The target is SH3 domain-binding glutamic acid-rich-like protein.

Target sequence: MVIKVYFSSVTGIPEVNSRQKLLYSILETKQIKYAIVDVSQDSNKDEKEYMIKYATQSGGTKSQPNPEVPFTPQIFNDGVYCGDYNSFEVANELGTLKEFLKING

Starting antibody Fv, numbered sequentially along each chain: VH: QVQLVQSGAEVKKPGASVKVSCKASGYSITSHFMGWFRQAPGQGLEWIGDILVKPGLKNYNEIFKGKATMTADTSTNTAYMELSSLRSEDTAVYYCSRFGLGEKTDYWGQGTLVTVSS VL: DIQMTQRPDSLSASVGDRVTMSCKSSQSLSFSDFNKNLLTWYQQKPGQPPKLLIYWASNRASGVPDRFSGSGSGTDFTFTISSLQPEDIATYYCQNIFDYPETFGQGTKVEIK

In silico complex, binder last:
């Protein structure tokens, strides 16, 4: 079981930068193991295409509420889509983060 | 119980390098972002960057890219920040810091004075 | 870069006074539908590192006395000490944590009359 976070090291969008930092802080604080994929790197082109195909939540921002390509971060577990940052934040606030991440104990 | 202890003061000449250490106890440095800051004498605080050791993320203030290098040694639970090509305007107290969202508080090293003089 | 402007640069007040100071950002720090504002307030006493008082604009850090509070949203933020104590002599900084670089205001120095 591998939680995989798709992120971008080159965004130019403050809200996306903040989401990525908060996501990592929460995952580390809760000691959830994960791997990352930087979709801005050419070597990760296939992983980026996978994220675009299966991430059904846009990750939209105030300035770009409906992006043509899903904004990062996007979270998967063993290739199964979990959601974007907003869905992650809701699950964390409600105490249902393990269900969101599809972690079956 | 979380504590960050930094290396001692340094005096350097222009053009030299300095490596400031920040030894953590009470937690693993892999579990939180570690921030680096500086404060010139009589001045405000300046953000240098931060590092998350696992998964290996580093974010630098653009003005420090190519000048500052953040690293960590997990076997000694110690973070490092190296400054190269030192100039007199790099004279400052340098801090490491960690925020704990679950703990709702921060932890700071005691500061390391780096003096660059000719 | 997001510019952070604090007012006033310094103030002097008596023990027991209500003290307020402002922090304005050049861009909105508002984040997500949960009305989170990614702004932090610190206290720094001479010769010491900064200490976190308020995170996300209005959340008091662990162990911080009730007399310290933060409010505001978007670009306009206020930090308040409801009843100034002698140990509150310090410089107070706001910091943008919304976007890189995580810039600071220039600080507000608080002194006792």
């Amino acid at each position: 079981m591998v939680i995989k976070v798709y992120f971008s090291s080159v965004t130019g969008i403050p809200e996306v930068n903040s989401r990525q930092k908060l996501l990592y802080s929460i995952l580390e604080t809760k000691q959830i193991k994960y791997a990352i994929v930087d979709v801005s790197q050419d070597s990760n082109k296939d992983e980026k295409e996978y994220m675009i195909k299966y991430a059904t939540q846009s990750g939209g921002t105030k300035s770009q509420p409906n992006p043509e390509v899903p904004f990062t971060p996007q979270i998967f577990n063993d290739g199964v889509y979990c959601g974007d940052y907003n869905s992650f934040e809701v699950a964390n606030e409600l105490g249902t983060l393990k269900e969101f991440l599809k972690i079956n104990g | 119980q979380v504590q960050l202890v930094q290396s001692g003061a340094e005096v350097k000449k222009p053009g030299a390098s300095v490596k400031v250490s920040c030894k953590a106890s009470g937690y693993s440095i892999t579990s939180h972002f570690m921030g680096w800051f500086r404060q010139a004498p009589g001045q405000g605080l300046e953000w240098i960057g931060d590092i998350l050791v696992k998964p290996g993320l580093k974010n630098y203030n653009e003005i420090f890219k190519g000048k500052a290098t953040m690293t960590a040694d997990t076997s000694t639970n110690t973070a490092y920040m190296e400054l190269s090509s030192l100039r007199s305007e790099d004279t400052a107290v340098y801090y490491c810091s960690r925020f704990g969202l679950g703990e709702k508080t921060d932890y700071w090293g005691q500061g390391t004075l780096v003096t660059v003089s000719s | 870069d997001i510019q952070m402007t604090q007012r006033p640069d310094s103030l002097s007040a008596s023990v027991g006074d209500r003290v307020t100071m402002s922090c304005k950002s050049s861009q909105s720090l508002s984040f997500s539908d949960f009305n989170k504002n990614l702004l932090t307030w610190y206290q720094q006493k001479p010769g010491q590192p900064p200490k976190l008082l308020i995170y996300w604009a209005s959340n008091r850090a662990s162990g911080v006395p009730d007399r310290f509070s933060g409010s505001g949203s978007g670009t306009d933020f206020t930090f308040t000490i409801s009843s100034l104590q002698p140990e509150d002599i310090a410089t107070y900084y706001c910091q943008n944590i919304f976007d890189y670089p995580e810039t600071f205001g220039q600080g507000t120095k608080v002194e006792i009359k």

All structures and effects described here are computed predictions of the binding interface, and none has been measured.

## Trial 1: heavy-chain S31R

Heavy-chain Ser31, in CDR-H1, only grazes Glu28 on a target helix. Mutating it to arginine is predicted to be helpful, and S31R enters the baseline, the best design so far, on which the next trial is built.

Arg31 forms a salt bridge with target Glu28, hydrogen bonds to its backbone and rests against target Gln31. Light-chain Ser32 also gains a hydrogen bond to target Glu15. The likely advantage is reach, since arginine can carry a positive charge to a carboxylate that serine hardly meets.

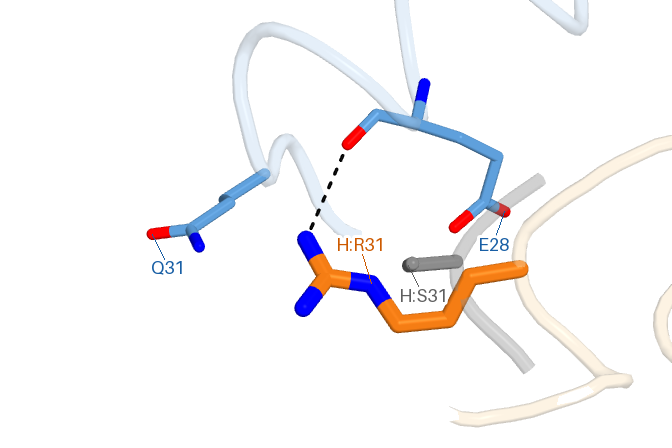
Heavy-chain S31R beside target Glu28 and Gln31, with the old side chain in gray, the new one in orange and target residues in blue. Each close-up shows one of several predicted models, with close polar atoms joined by dashes; the description keeps to bonds found in a majority of the models.

## Trial 2: heavy-chain L101F and G102L

In CDR-H3, Leu101 lightly touches target Ile26 and Thr29, while Gly102 brushes Thr29. Enlarging both is predicted to be harmful, so the baseline stays as it is.

Phe101 does settle against Ile26, and Leu102 against Thr29. However, heavy-chain Arg31 loses its salt bridge to target Glu28, heavy-chain Phe33 leaves target Tyr24, and light-chain Ser32 loses a hydrogen bond to target Glu15. The added bulk may shift the antibody enough to cost more than it gains.

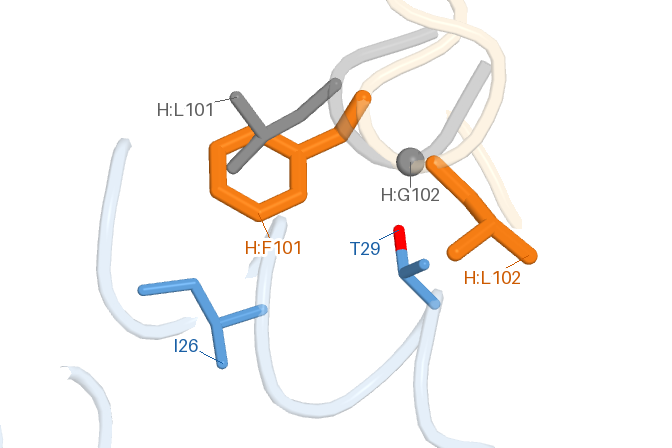
Heavy-chain L101F and G102L with target Ile26 and Thr29.

## Trial 3: light-chain F34Y and Y100N

Phe34 in CDR-L1 lies against target Glu89 and Val90, and Tyr100 in CDR-L3 against target Asn17. This trial adds a hydroxyl to the first ring and replaces the second with a small amide. The pair is predicted to be very harmful and is dropped.

The variant has no reliable modelled placement on the target, so there are no new contacts to read. Crowding at position 34 and lost surface at position 100 are both possible, and the trial cannot separate them.

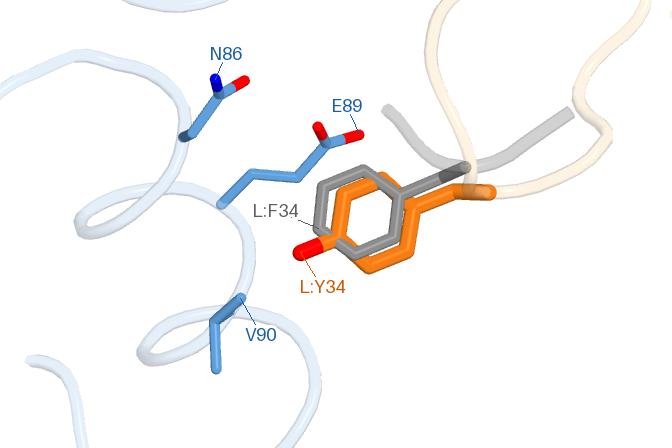
Light-chain F34Y with target Asn86, Glu89 and Val90.

## Trial 4: heavy-chain F33W and light-chain S32N

Heavy-chain Phe33, in CDR-H1, sits against target Lys21 and Tyr24. Light-chain Ser32, in CDR-L1, hydrogen bonds to target Glu15 through both backbone and side chain. Together, F33W and S32N are predicted to be strongly harmful, and neither is kept.

The predicted binding arrangement becomes uncertain. Both mutations enlarge residues already in contact, so either could disturb a close fit.

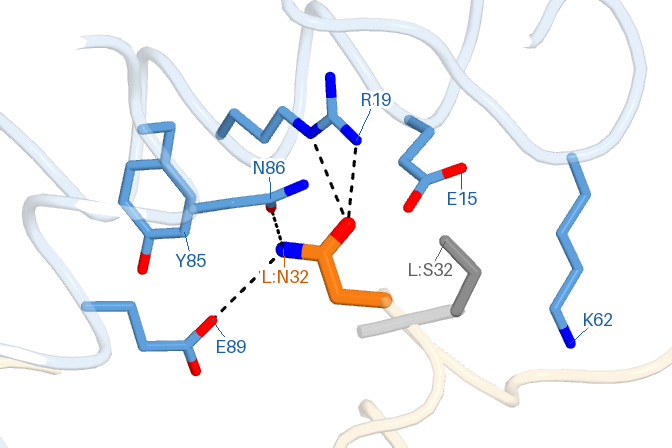
Light-chain S32N with target Glu15, Arg19, Lys62, Tyr85, Asn86 and Glu89.

## Trial 5: heavy-chain F33Y and G102N

Here Phe33, the ring against target Lys21 and Tyr24, becomes tyrosine, and Gly102, at the edge of target Thr29, becomes asparagine. The combination is predicted to be very harmful, leaving the baseline unchanged.

No trustworthy complex emerges. A hydroxyl buried without a partner would be costly, as would losing a backbone shape that only glycine adopts easily, but neither explanation is established.

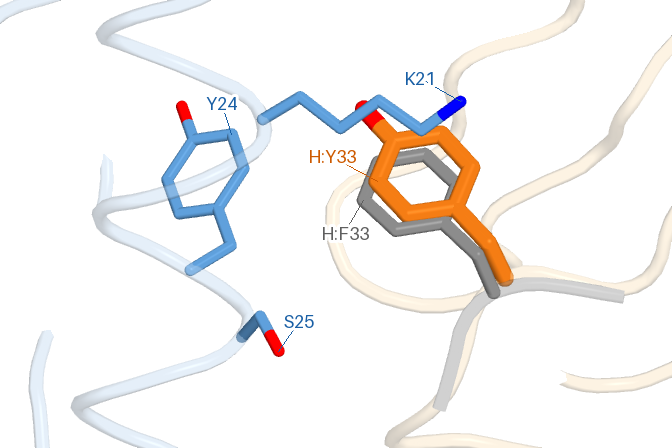
Heavy-chain F33Y with target Lys21, Tyr24 and Ser25.

## Trial 6: heavy-chain K54N and light-chain Y100K

Heavy-chain Lys54, in CDR-H2, has no consistent contact with the target in this baseline, while light-chain Tyr100 leans on target Asn17. Changing them to asparagine and lysine, respectively, is predicted to be severely harmful. Both mutations are discarded.

The modelled docking is too uncertain to interpret. A lysine at position 100 might be repelled by nearby target Lys21, though K54N could also contribute.

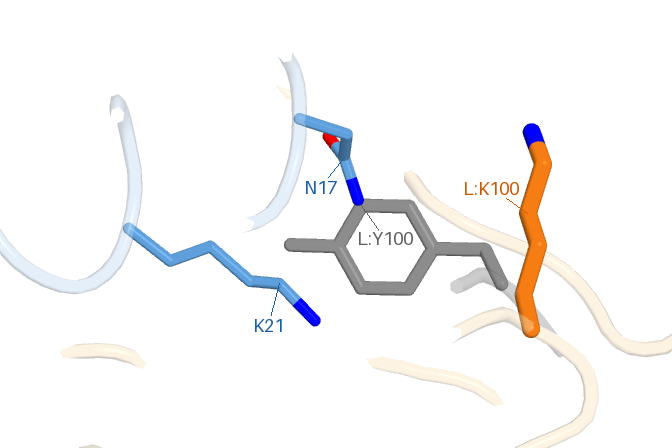
Light-chain Y100K with target Asn17 and Lys21.

## Trial 7: light-chain S30Y

Ser30 in CDR-L1 lies near target Lys62 but makes no lasting contact in the baseline. A tyrosine here is predicted to be very harmful and is not carried forward.

This mutation alone is enough to leave the antibody without a dependable pose. The contacts do not explain why, although the ring may be too large for the space beside the target loop. A position with no steady contact is not necessarily free to change.

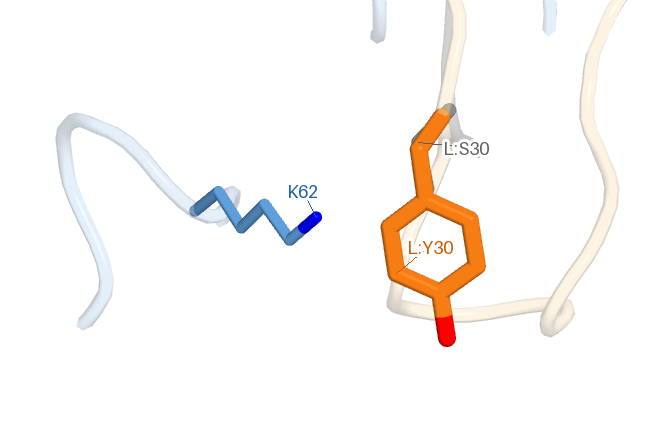
Light-chain S30Y near target Lys62, with the variant laid onto the earlier design's pose.

## Trial 8: heavy-chain G102T and light-chain F98H

Heavy-chain Gly102 skims target Thr29. Light-chain Phe98, in CDR-L3, covers target Pro14 and Glu15, and its backbone hydrogen bonds to target Ser18. The move to threonine and histidine is predicted to be highly harmful, and the baseline stands.

Again the complex cannot be placed with confidence. Histidine is smaller and more polar than phenylalanine and may suit the proline less well, while threonine would restrict the CDR-H3 backbone. Either could be responsible.

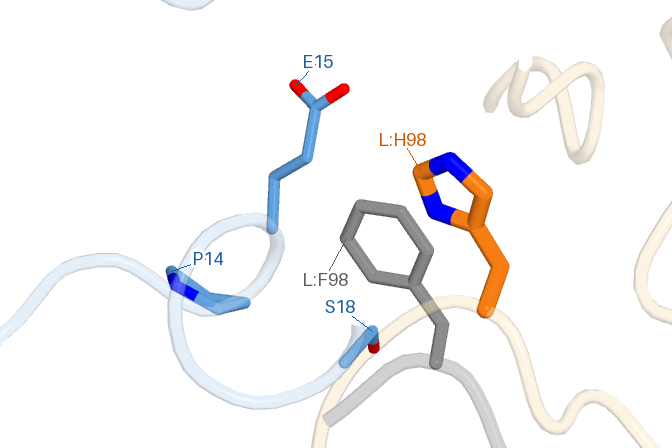
Light-chain F98H with target Pro14, Glu15 and Ser18.

## Trial 9: heavy-chain E103L

Glu103 in CDR-H3 has no stable partner on the target. Replacing it with leucine is predicted to be helpful, and E103L joins S31R in the baseline.

Leu103 nestles against target Lys21 and Leu22, and heavy-chain Leu101 gains contact with target Thr29. Leucine probably suits this spot because Leu22 and the hydrocarbon stem of Lys21 offer a nonpolar surface. A nearby lysine does not always call for an acid, particularly when heavy-chain Asp50 and light-chain Glu102 already pair with it in the starting design.

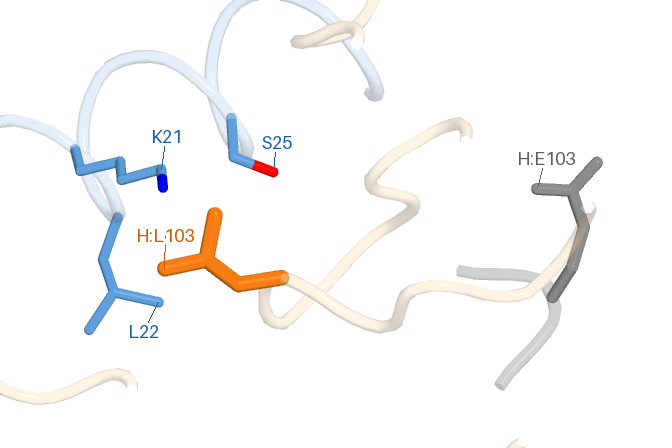
Heavy-chain E103L with target Lys21, Leu22 and Ser25, with the old binder laid onto the new pose.

## Trial 10: light-chain F34G and L38G

In CDR-L1, Phe34 rests on target Glu89 and Val90, and Leu38 makes marginal contact with target Ser18 and Leu22. Removing both side chains is predicted to be helpful, and the two glycines enter the baseline.

Gly34 only brushes Glu89, and Gly38 has no steady contact. The gains lie with their neighbors: light-chain Ser32 now meets target Thr61 and hydrogen bonds to the backbone of target Lys62, while light-chain Asp33 lies against target Tyr85. In exchange, light-chain Phe31 loses its packing with target Arg19 and Leu22, and heavy-chain Leu101 with target Ile26. Less bulk and more flexibility may let CDR-L1 settle differently, though neither glycine can be credited alone.

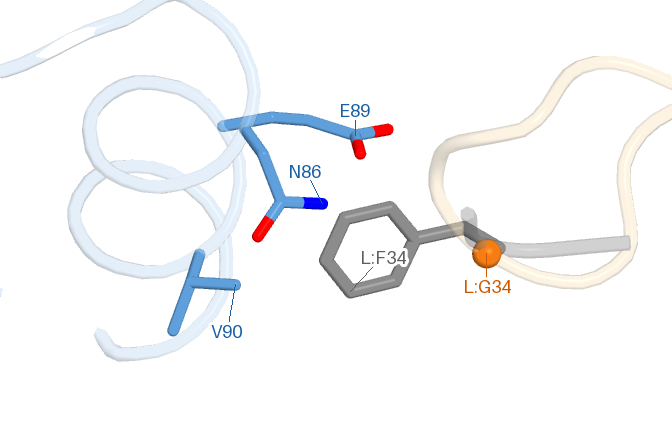
Light-chain F34G with target Asn86, Glu89 and Val90.

## Trial 11: light-chain F31L

Phe31 in CDR-L1 now sits against target Ser18. Substituting leucine is predicted to be very harmful, so the phenylalanine stays.

Leu31 contacts target Glu15 instead. Light-chain Asp99 gains contacts with target Pro14 and Asn17, but light-chain Ser30 loses its hydrogen bond to target Lys62. Farther away, heavy-chain Leu52 and Leu57 lose target Tyr24 and Ile36, respectively. Such scattered changes suggest that the flat ring helps set the orientation of the whole antibody.

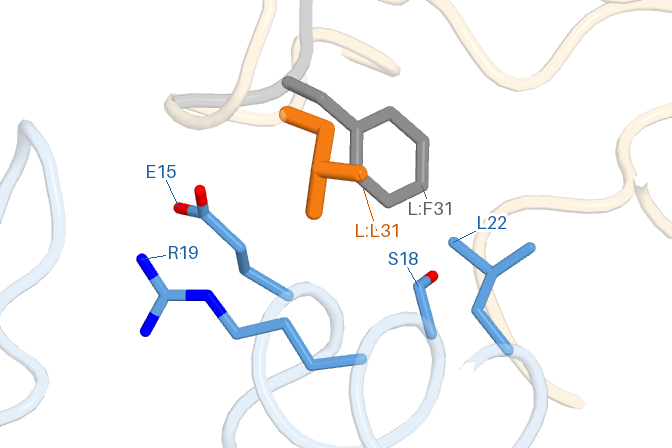
Light-chain F31L with target Glu15, Ser18, Arg19 and Leu22.

## Trial 12: light-chain F98E

Phe98 lies over target Pro14 and Glu15, with a backbone hydrogen bond to target Ser18. Glutamate in its place is predicted to be strongly harmful and is rejected.

The variant yields no credible pose. It probably suffers both from losing the ring that covers the proline and from placing a negative charge beside Glu15. Together with the histidine pair in trial 8, this suggests a preference for a nonpolar side chain.

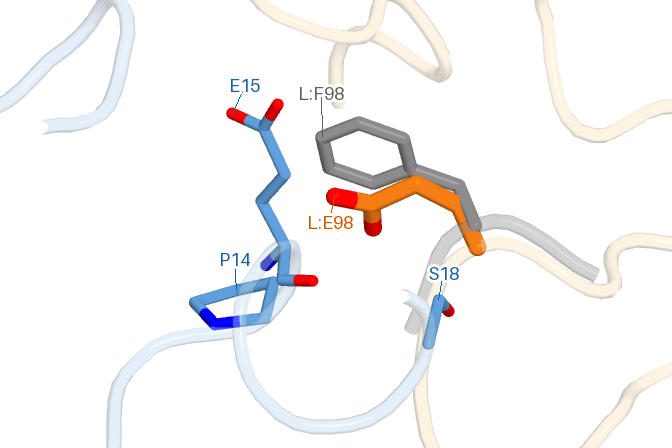
Light-chain F98E with target Pro14, Glu15 and Ser18.

## Trial 13: light-chain G34K and Y100D

Gly34 is in slight contact with target Glu89, and Tyr100 rests against target Asn17. Introducing lysine and aspartate, respectively, is predicted to be harmless, but with no clear gain the baseline is retained.

Lys34 finds no steady partner, whereas Asp100 hydrogen bonds to Asn17 and forms a salt bridge with target Lys21. Heavy-chain Asn59 also reaches Asn17, and some packing returns at target Ile26 and Leu22. Against this, heavy-chain Phe99 loses contact with Lys21, and light-chain Asp33 loses its hydrogen bond to target Asn86. The changes appear to cancel. Position 100 can evidently do without its ring in this setting, so ring loss alone may not explain trials 3 and 6.

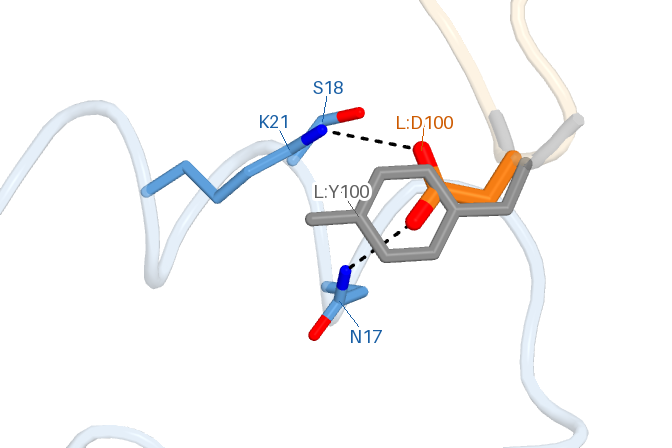
Light-chain Y100D with target Asn17, Ser18 and Lys21.

## Trial 14: heavy-chain L103I

Leu103 fits against target Lys21 and Leu22. Its isomer isoleucine is predicted to be very harmful, and leucine remains in the baseline.

Ile103 touches target Thr29 instead of either residue. Heavy-chain Leu57 loses target Ile36, although light-chain Lys36 gains a salt bridge with target Glu93. Isoleucine branches closer to the backbone, which may keep it from occupying leucine's place. Shape seems to matter here as well as hydrophobicity.

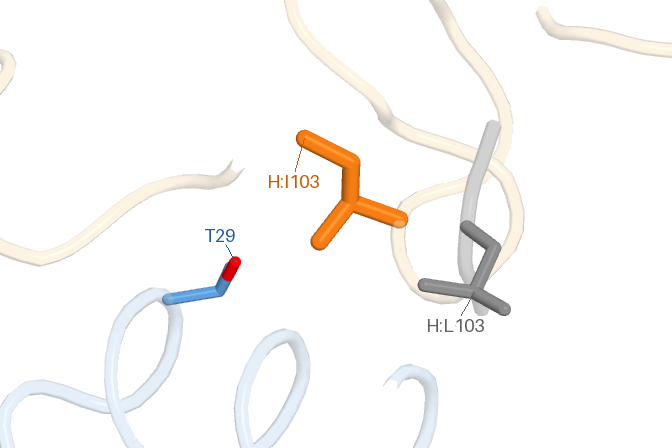
Heavy-chain L103I with target Thr29, with the old binder laid onto the new pose.

## Trial 15: light-chain I97V

Ile97 in CDR-L3 hydrogen bonds to target Ser18 through its backbone. Shortening it to valine is predicted to be harmless, with essentially no change overall, and it is not adopted.

Val97 keeps the same bond, which probably explains the tolerance, since this interaction does not use the side chain. Shifts elsewhere, including a salt bridge from light-chain Lys36 to target Glu93, bring no clear net benefit.

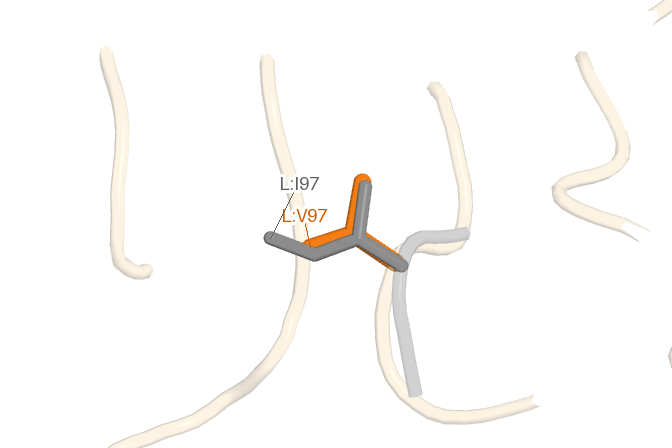
Light-chain I97V, with no target residue close enough to be drawn.

## Trial 16: light-chain F31L and G34K

Phe31 contacts target Ser18, and Gly34 grazes target Glu89. Combining leucine at the first position with lysine at the second is predicted to be very harmful, and the baseline holds.

Lys34 now lies along Glu89 and forms a salt bridge with target Glu93, but Leu31 only skims target Glu15, Ser18, Arg19 and Leu22. Despite some gains in CDR-L3, light-chain Ser32 loses target Thr61, and light-chain Asp33 loses its salt bridge to Arg19. F31L is the likelier cause, because it is predicted to be harmful alone, whereas G34K is tolerated alongside Y100D.

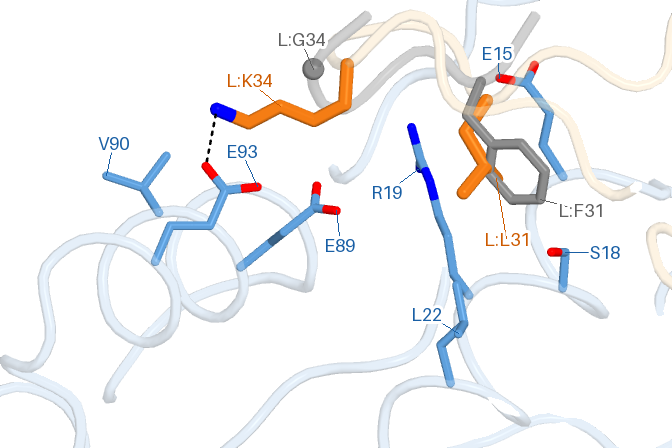
Light-chain F31L and G34K with target Glu15, Ser18, Arg19, Leu22, Glu89, Val90 and Glu93.

## The resulting design

The best design overall comes from trial 10 and carries heavy-chain S31R and E103L with light-chain F34G and L38G. It is predicted to be far better than the starting antibody, with a confidently modelled interface.

Final sequence: VH: QVQLVQSGAEVKKPGASVKVSCKASGYSITRHFMGWFRQAPGQGLEWIGDILVKPGLKNYNEIFKGKATMTADTSTNTAYMELSSLRSEDTAVYYCSRFGLGLKTDYWGQGTLVTVSS VL: DIQMTQRPDSLSASVGDRVTMSCKSSQSLSFSDGNKNGLTWYQQKPGQPPKLLIYWASNRASGVPDRFSGSGSGTDFTFTISSLQPEDIATYYCQNIFDYPETFGQGTKVEIK

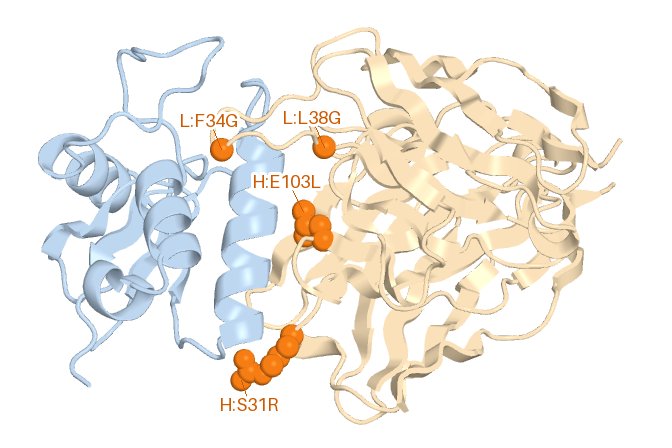
The whole final complex, with the target in pale blue, the binder in pale orange and side chains that differ from the start as orange spheres.

## What this target wants from a binder

The predictions favor a binder centered on the target's helical surface from Asn17 to Thr29. Target Lys21 takes acidic partners at its tip, heavy-chain Asp50 and light-chain Glu102, and nonpolar ones alongside it, heavy-chain Phe33, Phe99 and Leu103. At position 103, leucine is preferred to both glutamate and isoleucine. Target Glu28 favors the long, positive heavy-chain Arg31, while heavy-chain Leu52, Pro55 and Leu57 cover the hydrophobic patch around target Phe7, Tyr24 and Ile36.

On the light chain, the predictions favor phenylalanine at position 31 against target Ser18 and at position 98 over target Pro14 and Glu15. Small polar residues at positions 30, 32 and 33 engage target Glu15, Arg19, Lys62 and Asn86, and Lys36 pairs with target Glu89. Glycines at positions 34 and 38 are favored as a pair.

The clearest changes to avoid are light-chain S30Y, F31L and F98E, and heavy-chain L103I. Larger residues at heavy-chain positions 33 and 102 also fare poorly, though they are tested only in pairs. Throughout, a new contact is predicted to help only when it outweighs what the rest of the interface gives up.